# Reading a nanobody interface on lam_914

A lysine stands in a helix of lam_914, a UPF0235 protein from Liberibacter, with more lysines nearby. Its long, positively charged side chain marks the site our nanobody faces. Every structure and binding effect here, however plausible, is a computed prediction and has not been measured.

Target sequence: MFIIDVQIISNAKRSGLVSLKILQNSSVYIKIKVNSPPEKGKANQEMIKMLSKILSVKKSSIKIISGERISSKKLHIDANKKDLMEILEQQI

Starting binder: QVQLVESGGGLVQPGGSLRLSCAASGFTISDYNMGWYRQAPGKQRELVARFISGVPPVYADSVKGRFTISGDNAKNTVYLQMNSLKPEDTAVYYCNALLADESSGKPHTSYWGQGTQVTVSS

Predicted complex (target, then binder):
């Protein structure tokens, strides 16, 4: 089980990764901007697509476990924690 | 139909430069995890650089500062600018596109080009 904290900025001119922080306790904080509006889960769908690419996991492996309707979210990633941490550390 | 076509390889002297191109068709590069890999004779294929639109690129330590990966969405093409080439960079270079497949029972679908030879020799 691997849980990350994500902040989403909707209605951006261009989608992208804004910041990635990995704390000493292995807590992961990611800020993402998306072009999609926040309504009807569109921003969430674009966030999941971007994280799927970054983490090299299926979109179905990424689930919002809290904050579905707000910008600050917790996500569960159904994949090997060691593999995910290695990918994330390459990104910084 | 997904297709990746690499070009721009060749023979170059140490210290020289080459630009590799990967023209993609059948998909839009901004939707994929794109990458360049290389394989020297007798060695395993290794990641050189990874490109995701809107995300800072990732580079192998051995090429950091010398190689630059970029994408041109209008041409649906990914580039690898290789500067300060060394004999150790001699390899077949492959373009890769990684698609997050939503179909049950299948992992990520990975597409590869045919490869382009880069030879760095005096």

Numbering runs sequentially along each chain, without an antibody scheme. That lysine is target Lys53, hydrogen-bonded to the backbone of binder Ser30 in CDR1. The binder's CDR2 lies against target Leu17, Ile54, Gln90 and Gln91, and its CDR3 against target Ser56 and Lys58. Each mutant is built on the baseline, the best design so far.

## Mutant 1

Suppose we introduce p.Asn33Asp/p.Leu98Val. What happens to binding? It is predicted to weaken sharply. Binder Asn33 in CDR1 grazes target Lys53 and Ser56, and binder Leu98 in CDR3 grazes that same serine. The mutant has no reliable pose, and such faint contacts cannot tell us whether the new charge or the shorter chain is responsible.

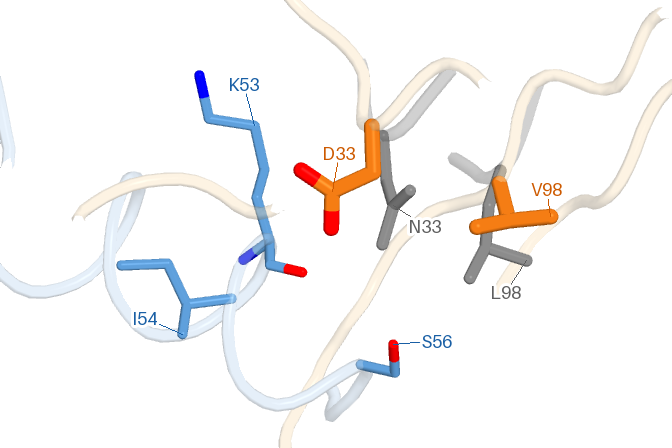
p.Asn33Asp/p.Leu98Val on the baseline pose, with old side chains gray, new ones orange, and target Lys53, Ile54 and Ser56 blue. In every panel, a dashed line is a polar contact in that particular model; only those that persist from model to model count as bonds in the text.

## Mutant 2

What is predicted for binding with p.Arg50Lys/p.Gly54His? Collapse. In CDR2, binder Arg50 hydrogen-bonds to target Gln90, and binder Gly54 pairs backbone to backbone with target Leu17. Lysine has less reach than arginine, and histidine adds bulk. Either could explain why no convincing complex emerges.

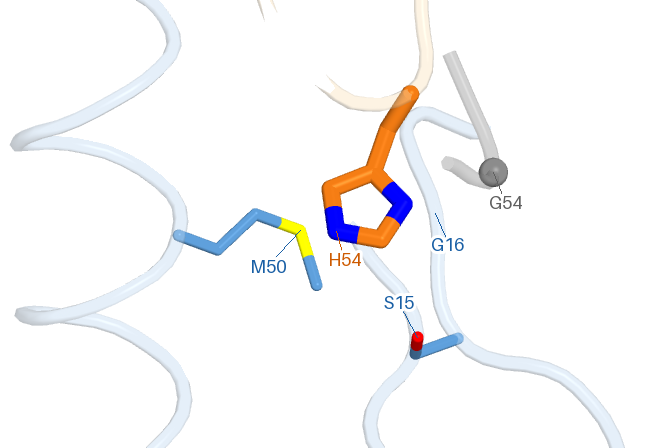
p.Gly54His near target Ser15, Gly16 and Met50.

## Mutant 3

Would we regret ordering p.Gly54Ser? Probably, since predicted binding is far worse. Even this small side chain leaves the pose uncertain. The backbone pairing with target Leu17 may depend on glycine's compactness or its freedom to adopt unusual angles.

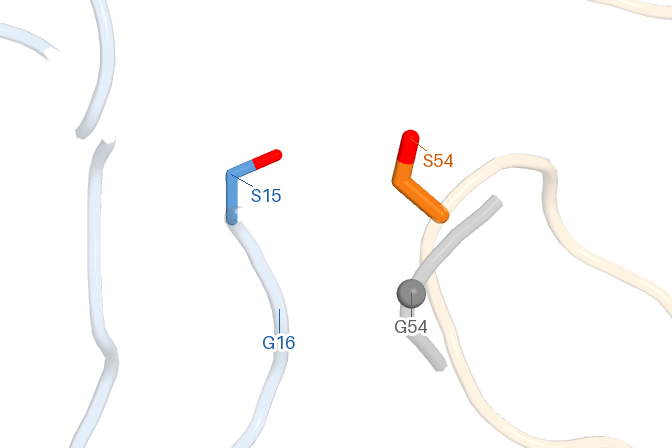
p.Gly54Ser beside target Ser15 and Gly16.

## Mutant 4

If built, would p.Asn33Leu/p.Ala100Lys/p.Pro107Glu beat the baseline? It would probably fall far short. Binder position 33 loses its polar group, while in CDR3, Ala100, which rests against target Lys58, turns positive. Binder Pro107 has no lasting contact. Charge repulsion is plausible, but without a trustworthy pose we cannot single out a mutation.

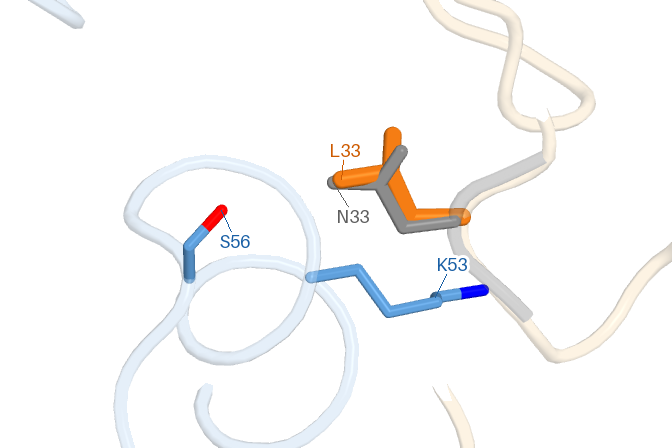
p.Asn33Leu on the baseline pose, near target Lys53 and Ser56.

## Mutant 5

Is the interaction likely to be reinforced by p.Val58Gln? No, it is likely to be badly undermined. Binder Val58 in CDR2 nestles against target Gln90 and Gln91, whereas the mutant finds no clear placement. Polar neighbours, it seems, can still favor a compact hydrophobic partner.

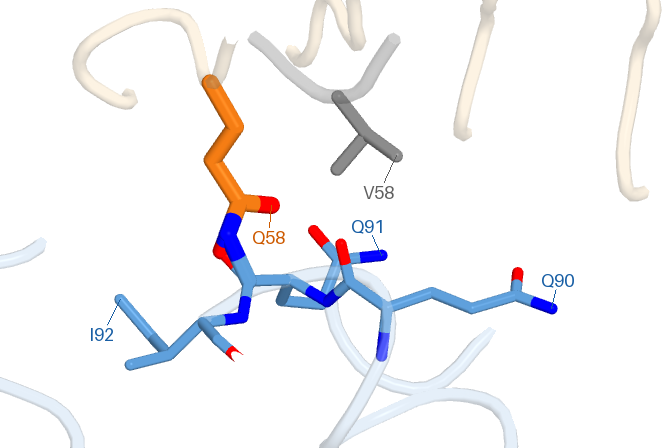
p.Val58Gln with target Gln90, Gln91 and Ile92.

## Mutant 6

Following p.Val58Tyr, how does the binder compare with the baseline? It is predicted to bind worse, though the drop is smaller than with glutamine. The pose is again doubtful. The ring may preserve some nonpolar surface while fitting the target's glutamines less neatly than valine.

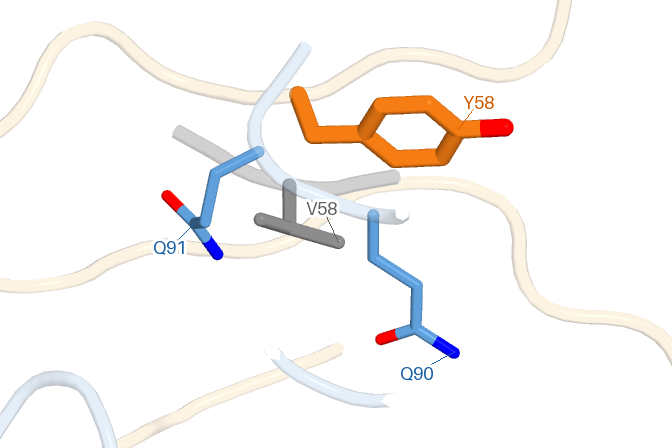
p.Val58Tyr against target Gln90 and Gln91.

## Mutant 7

What would p.Arg50Ile/p.Pro56Phe do to binding? It would probably weaken it greatly. Isoleucine cannot make the arginine's hydrogen bond to target Gln90. Binder Pro56, which brushes target Leu17 and Gln91 from CDR2, gives way to a large aromatic residue. No dependable pose remains to separate these effects.

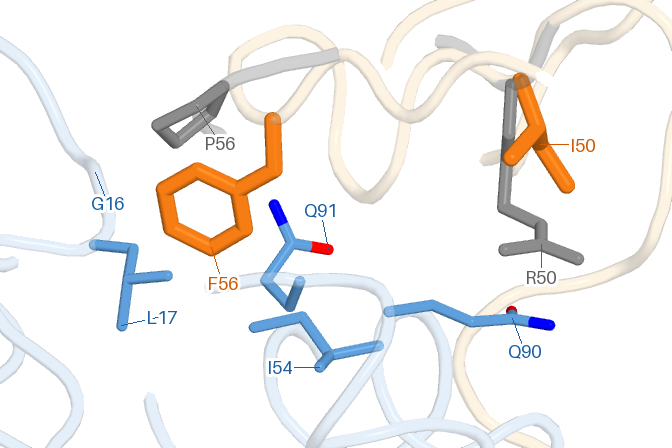
p.Arg50Ile/p.Pro56Phe on the baseline pose, among target Leu17, Ile54, Gln90 and Gln91.

## Mutant 8

Which word describes the predicted effect of p.Asp31Thr on binding? Decline, and a steep one. Binder Asp31 in CDR1 only skims target Lys49 and Lys53, yet the mutant cannot be placed with confidence. Charges attract at a distance, so this acid may contribute more than its light contact suggests.

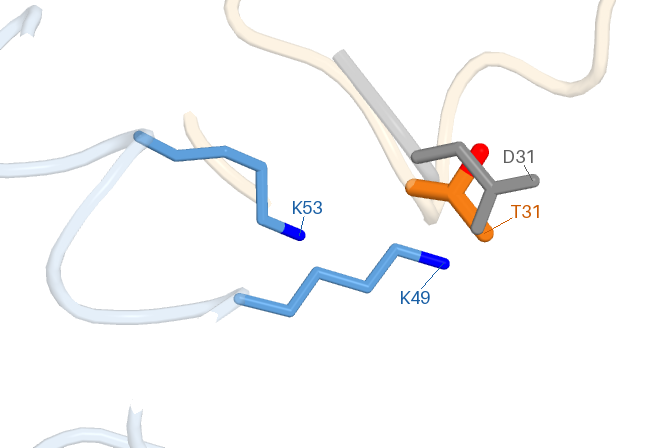
p.Asp31Thr on the baseline pose, facing target Lys49 and Lys53.

## Mutant 9

Is p.Pro56Thr an order we would regret? Probably, as modelled binding gets worse and the pose becomes unreliable. The proline's slight contact with target Leu17 and Gln91 hardly explains this. Its ring restricts the backbone, however, and may hold CDR2 in shape.

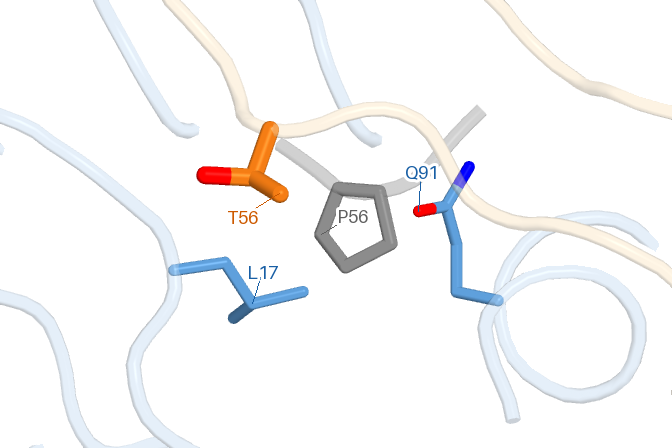
p.Pro56Thr beside target Leu17 and Gln91.

## Mutant 10

Assuming we made p.Asp31Asn, would it outdo the baseline? No, it would probably fall short, though by less than threonine. Asparagine keeps aspartate's shape without its charge, and still gives no secure pose. That points to attraction to the target's lysines.

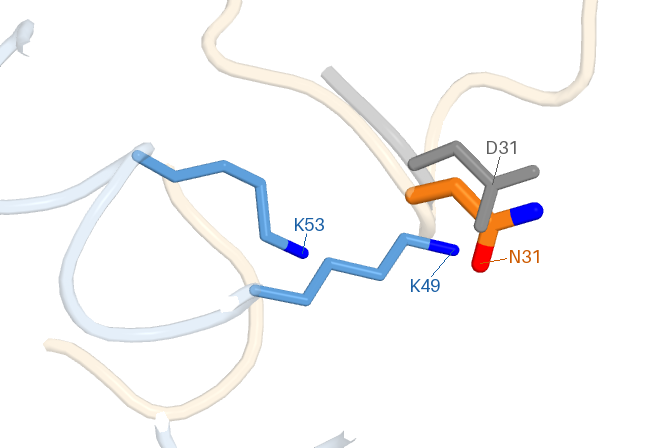
p.Asp31Asn on the baseline pose, near target Lys49 and Lys53.

## Mutant 11

Is p.Ser30Tyr/p.Tyr32Glu/p.Glu102Gln likely to strengthen the interaction? No, it is expected to weaken it severely. Binder Ser30 bonds through its backbone to target Lys53, which binder Tyr32 lightly touches, and binder Glu102 in CDR3 grazes target Lys58. Size and charge change together, and with no credible pose the cause stays open.

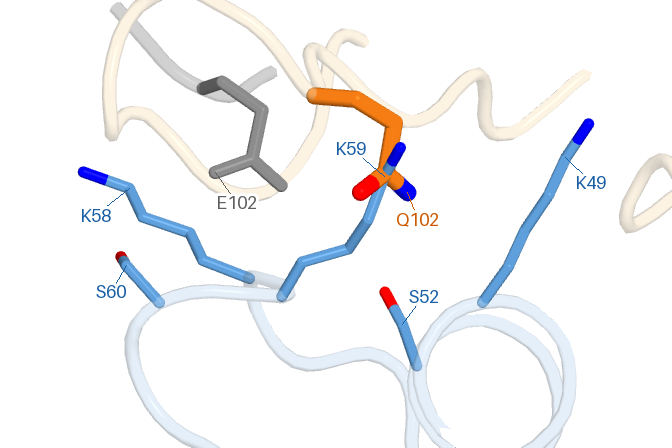
p.Glu102Gln on the baseline pose, near target Lys49, Ser52, Lys58 and Lys59.

## Mutant 12

After p.Tyr32Ala/p.Asn33Gln/p.Ala100Leu, where does the binder stand? It is predicted to bind better than the baseline. Binder Ala32, like the tyrosine, only brushes target Lys53. Binder Gln33, one carbon longer than asparagine, now hydrogen-bonds to the backbone of target Lys53 and to target Ser56.

Binder position 100 trades target Lys58 for packing against target Ser52, and binder Glu102 gains a salt bridge with target Lys59. Extra reach plausibly helps, although no mutation is tested alone. All three carry forward as the new baseline.

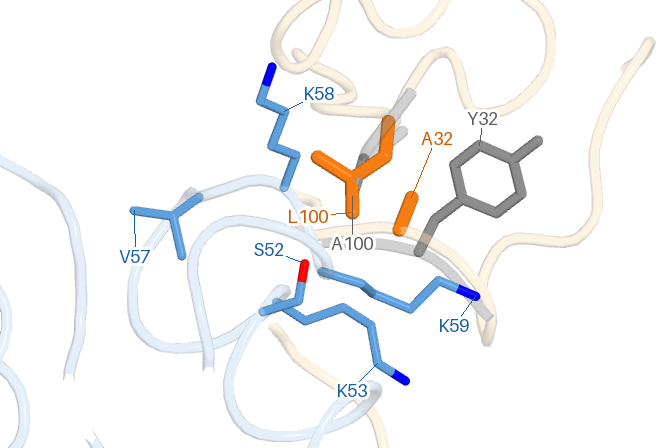
p.Tyr32Ala/p.Ala100Leu with target Ser52, Lys53, Val57, Lys58 and Lys59.

## Mutant 13

Suppose we now introduce p.Asp31Ser. What becomes of binding? It would probably weaken drastically. In this baseline, binder Asp31 forms a salt bridge with target Lys49. Neutral serine cannot, and its pose is unresolved, which again suggests that the charge matters.

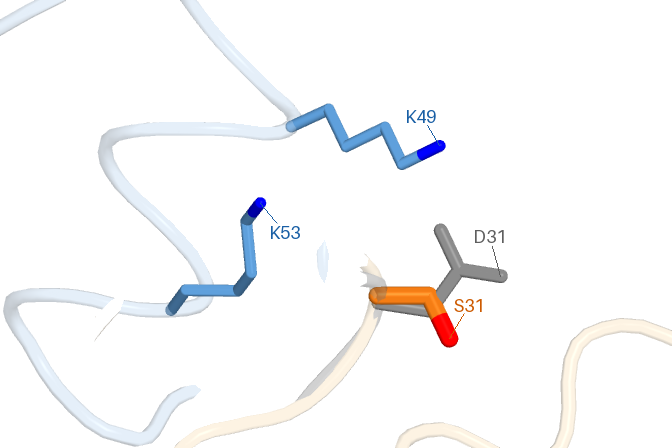
p.Asp31Ser on the baseline pose, opposite target Lys49 and Lys53.

## Mutant 14

Can one word sum up predicted binding after p.Pro56Ser? Collapse. Binder Pro56 now sits against target Leu17, with a backbone hydrogen bond to target Gln91. Serine yields no firm placement, perhaps because, like threonine, it lacks the ring that sets this backbone.

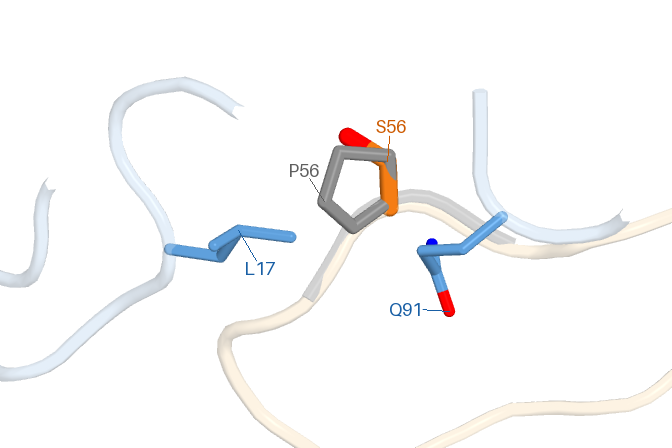
p.Pro56Ser on the baseline pose, beside target Leu17 and Gln91.

## Mutant 15

Would ordering p.Asp31Leu/p.Leu100Tyr be cause for regret? Probably, for computed binding is much poorer, with no believable pose. The salt bridge to target Lys49 becomes impossible, and a bulkier ring replaces the leucine against target Ser52. Losing the binder's Asp31 could suffice, so we learn little about tyrosine.

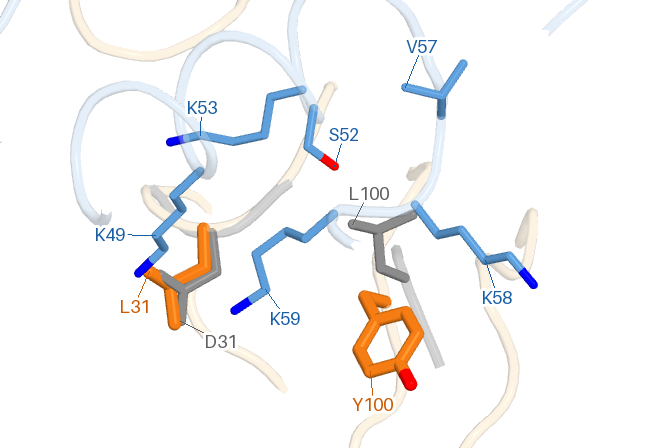
p.Asp31Leu/p.Leu100Tyr on the baseline pose, with target Lys49, Ser52, Lys53 and Lys59.

## Mutant 16

Would p.Ile52Val/p.His108Arg surpass the baseline? It would probably trail far behind. Binder Ile52 in CDR2 packs against target Lys53 and Ile54. Binder His108 in CDR3 leans on target Ser56 and hydrogen-bonds to its backbone. Both contacts are put at risk, and the uncertain pose cannot show which matters.

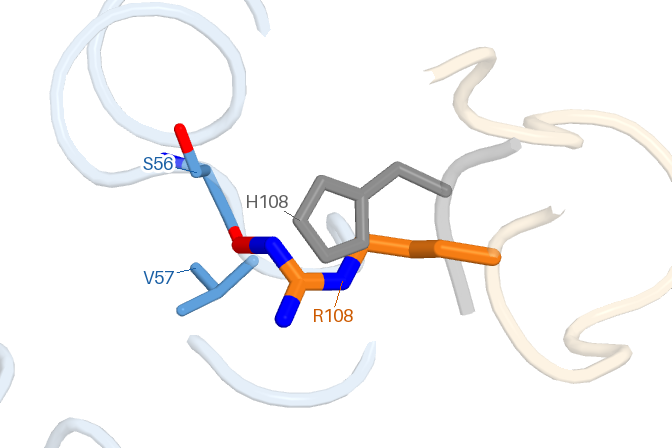
p.His108Arg near target Ser56 and Val57.

## Mutant 17

Is the interaction likely to be reinforced by p.Lys106Glu/p.His108Tyr? Yes, the prediction is that it is. Binder Tyr108 extends the histidine's contact, hydrogen-bonding to the backbones of target Ser56 and Val57 and packing against both and target Lys58. Binder position 106 in CDR3 makes no persistent contact before or after, but a negative charge may suit this lysine-rich surface.

Although binder Arg50 loses its bond to target Gln90, and binder Glu102 its salt bridge, both mutations join the baseline.

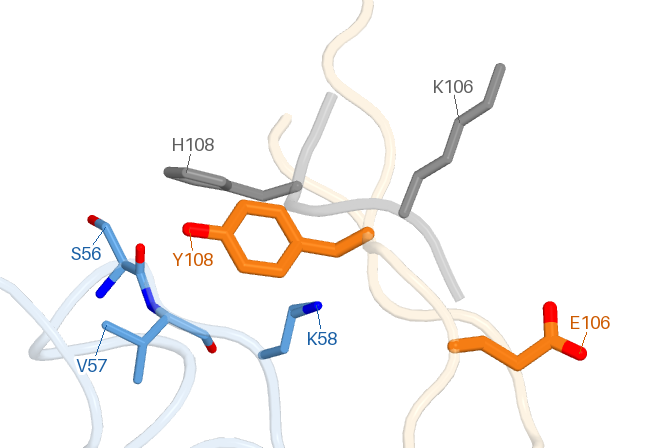
p.Lys106Glu/p.His108Tyr with target Ser56, Val57 and Lys58.

## Mutant 18

Following p.Leu100Ala/p.Pro107Glu, how does binding compare? It is predicted to be far worse. Binder Leu100 lightly touches target Ser52 and Lys59, while alanine keeps no stable contact. Binder Glu107 just reaches target Lys58, and binder Tyr108 exchanges its bond to target Ser56 for bonds to target Ser52. CDR3 may have shifted, but these modest changes do not fully explain the drop.

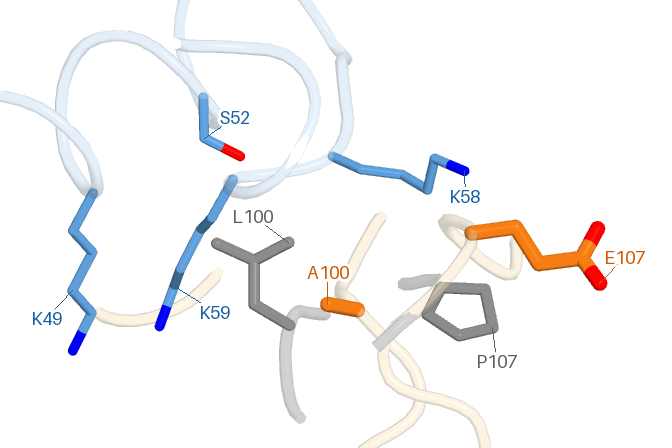
p.Leu100Ala/p.Pro107Glu near target Lys49, Ser52, Lys58 and Lys59.

## Mutant 19

Suppose we introduce p.Tyr108Arg. What happens to binding? It would likely improve, and this mutant becomes the baseline. Binder Arg108 gives up the tyrosine's bonds and packing along target Ser56 to Lys58, holding no regular contact, while binder Leu100 gains packing against target Val57. The loop may settle better, but the contacts do not explain the gain.

Arginine also appears here in mutant 16, so that loss may reflect binder Val52 or the absence of binder Glu106.

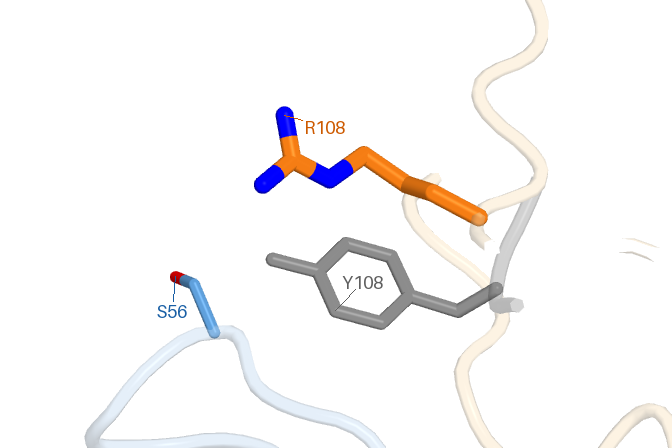
p.Tyr108Arg near target Ser56, with the previous binder laid onto the new pose.

## What the target wants

The best design carries p.Tyr32Ala/p.Asn33Gln/p.Ala100Leu/p.Lys106Glu/p.His108Arg. It is predicted to bind far better than the starting binder, with a confidently modelled interface.

Final binder: QVQLVESGGGLVQPGGSLRLSCAASGFTISDAQMGWYRQAPGKQRELVARFISGVPPVYADSVKGRFTISGDNAKNTVYLQMNSLKPEDTAVYYCNALLLDESSGEPRTSYWGQGTQVTVSS

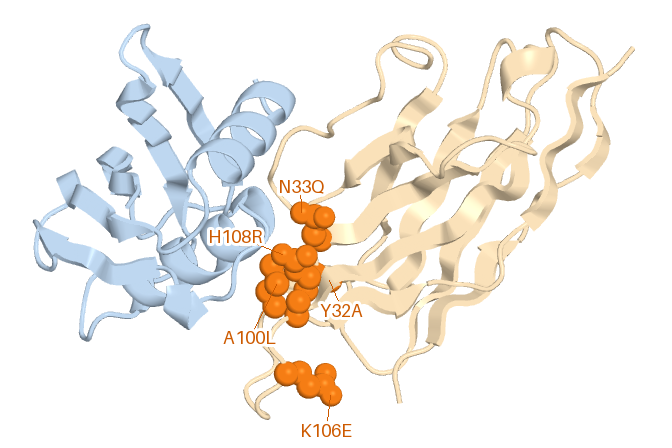
The final complex, with the target pale blue, the binder pale orange, and side chains that differ from the start as orange spheres.

In the binder's CDR1, the predictions favor an acid at 31 for target Lys49 and glutamine at 33 to reach target Lys53 and Ser56, alongside the backbone bond from Ser30.

In CDR2, they favor keeping Gly54 and Pro56 against target Leu17, and compact Val58 against target Gln90 and Gln91. Binder Ile52 and Val55 supply hydrophobic packing on target Ile54, and binder Arg50 again bonds to target Gln90, though none of these is tested alone.

In CDR3, the favored design sets Leu98 against target Ser56 and Leu100 against target Ser56 and Val57. Binder Glu106 and Arg108 accompany predicted gains without steady contacts of their own.

The predictions argue most clearly against neutralizing binder Asp31, giving binder position 54 a side chain, replacing binder Pro56, or putting a long polar or aromatic residue in place of binder Val58.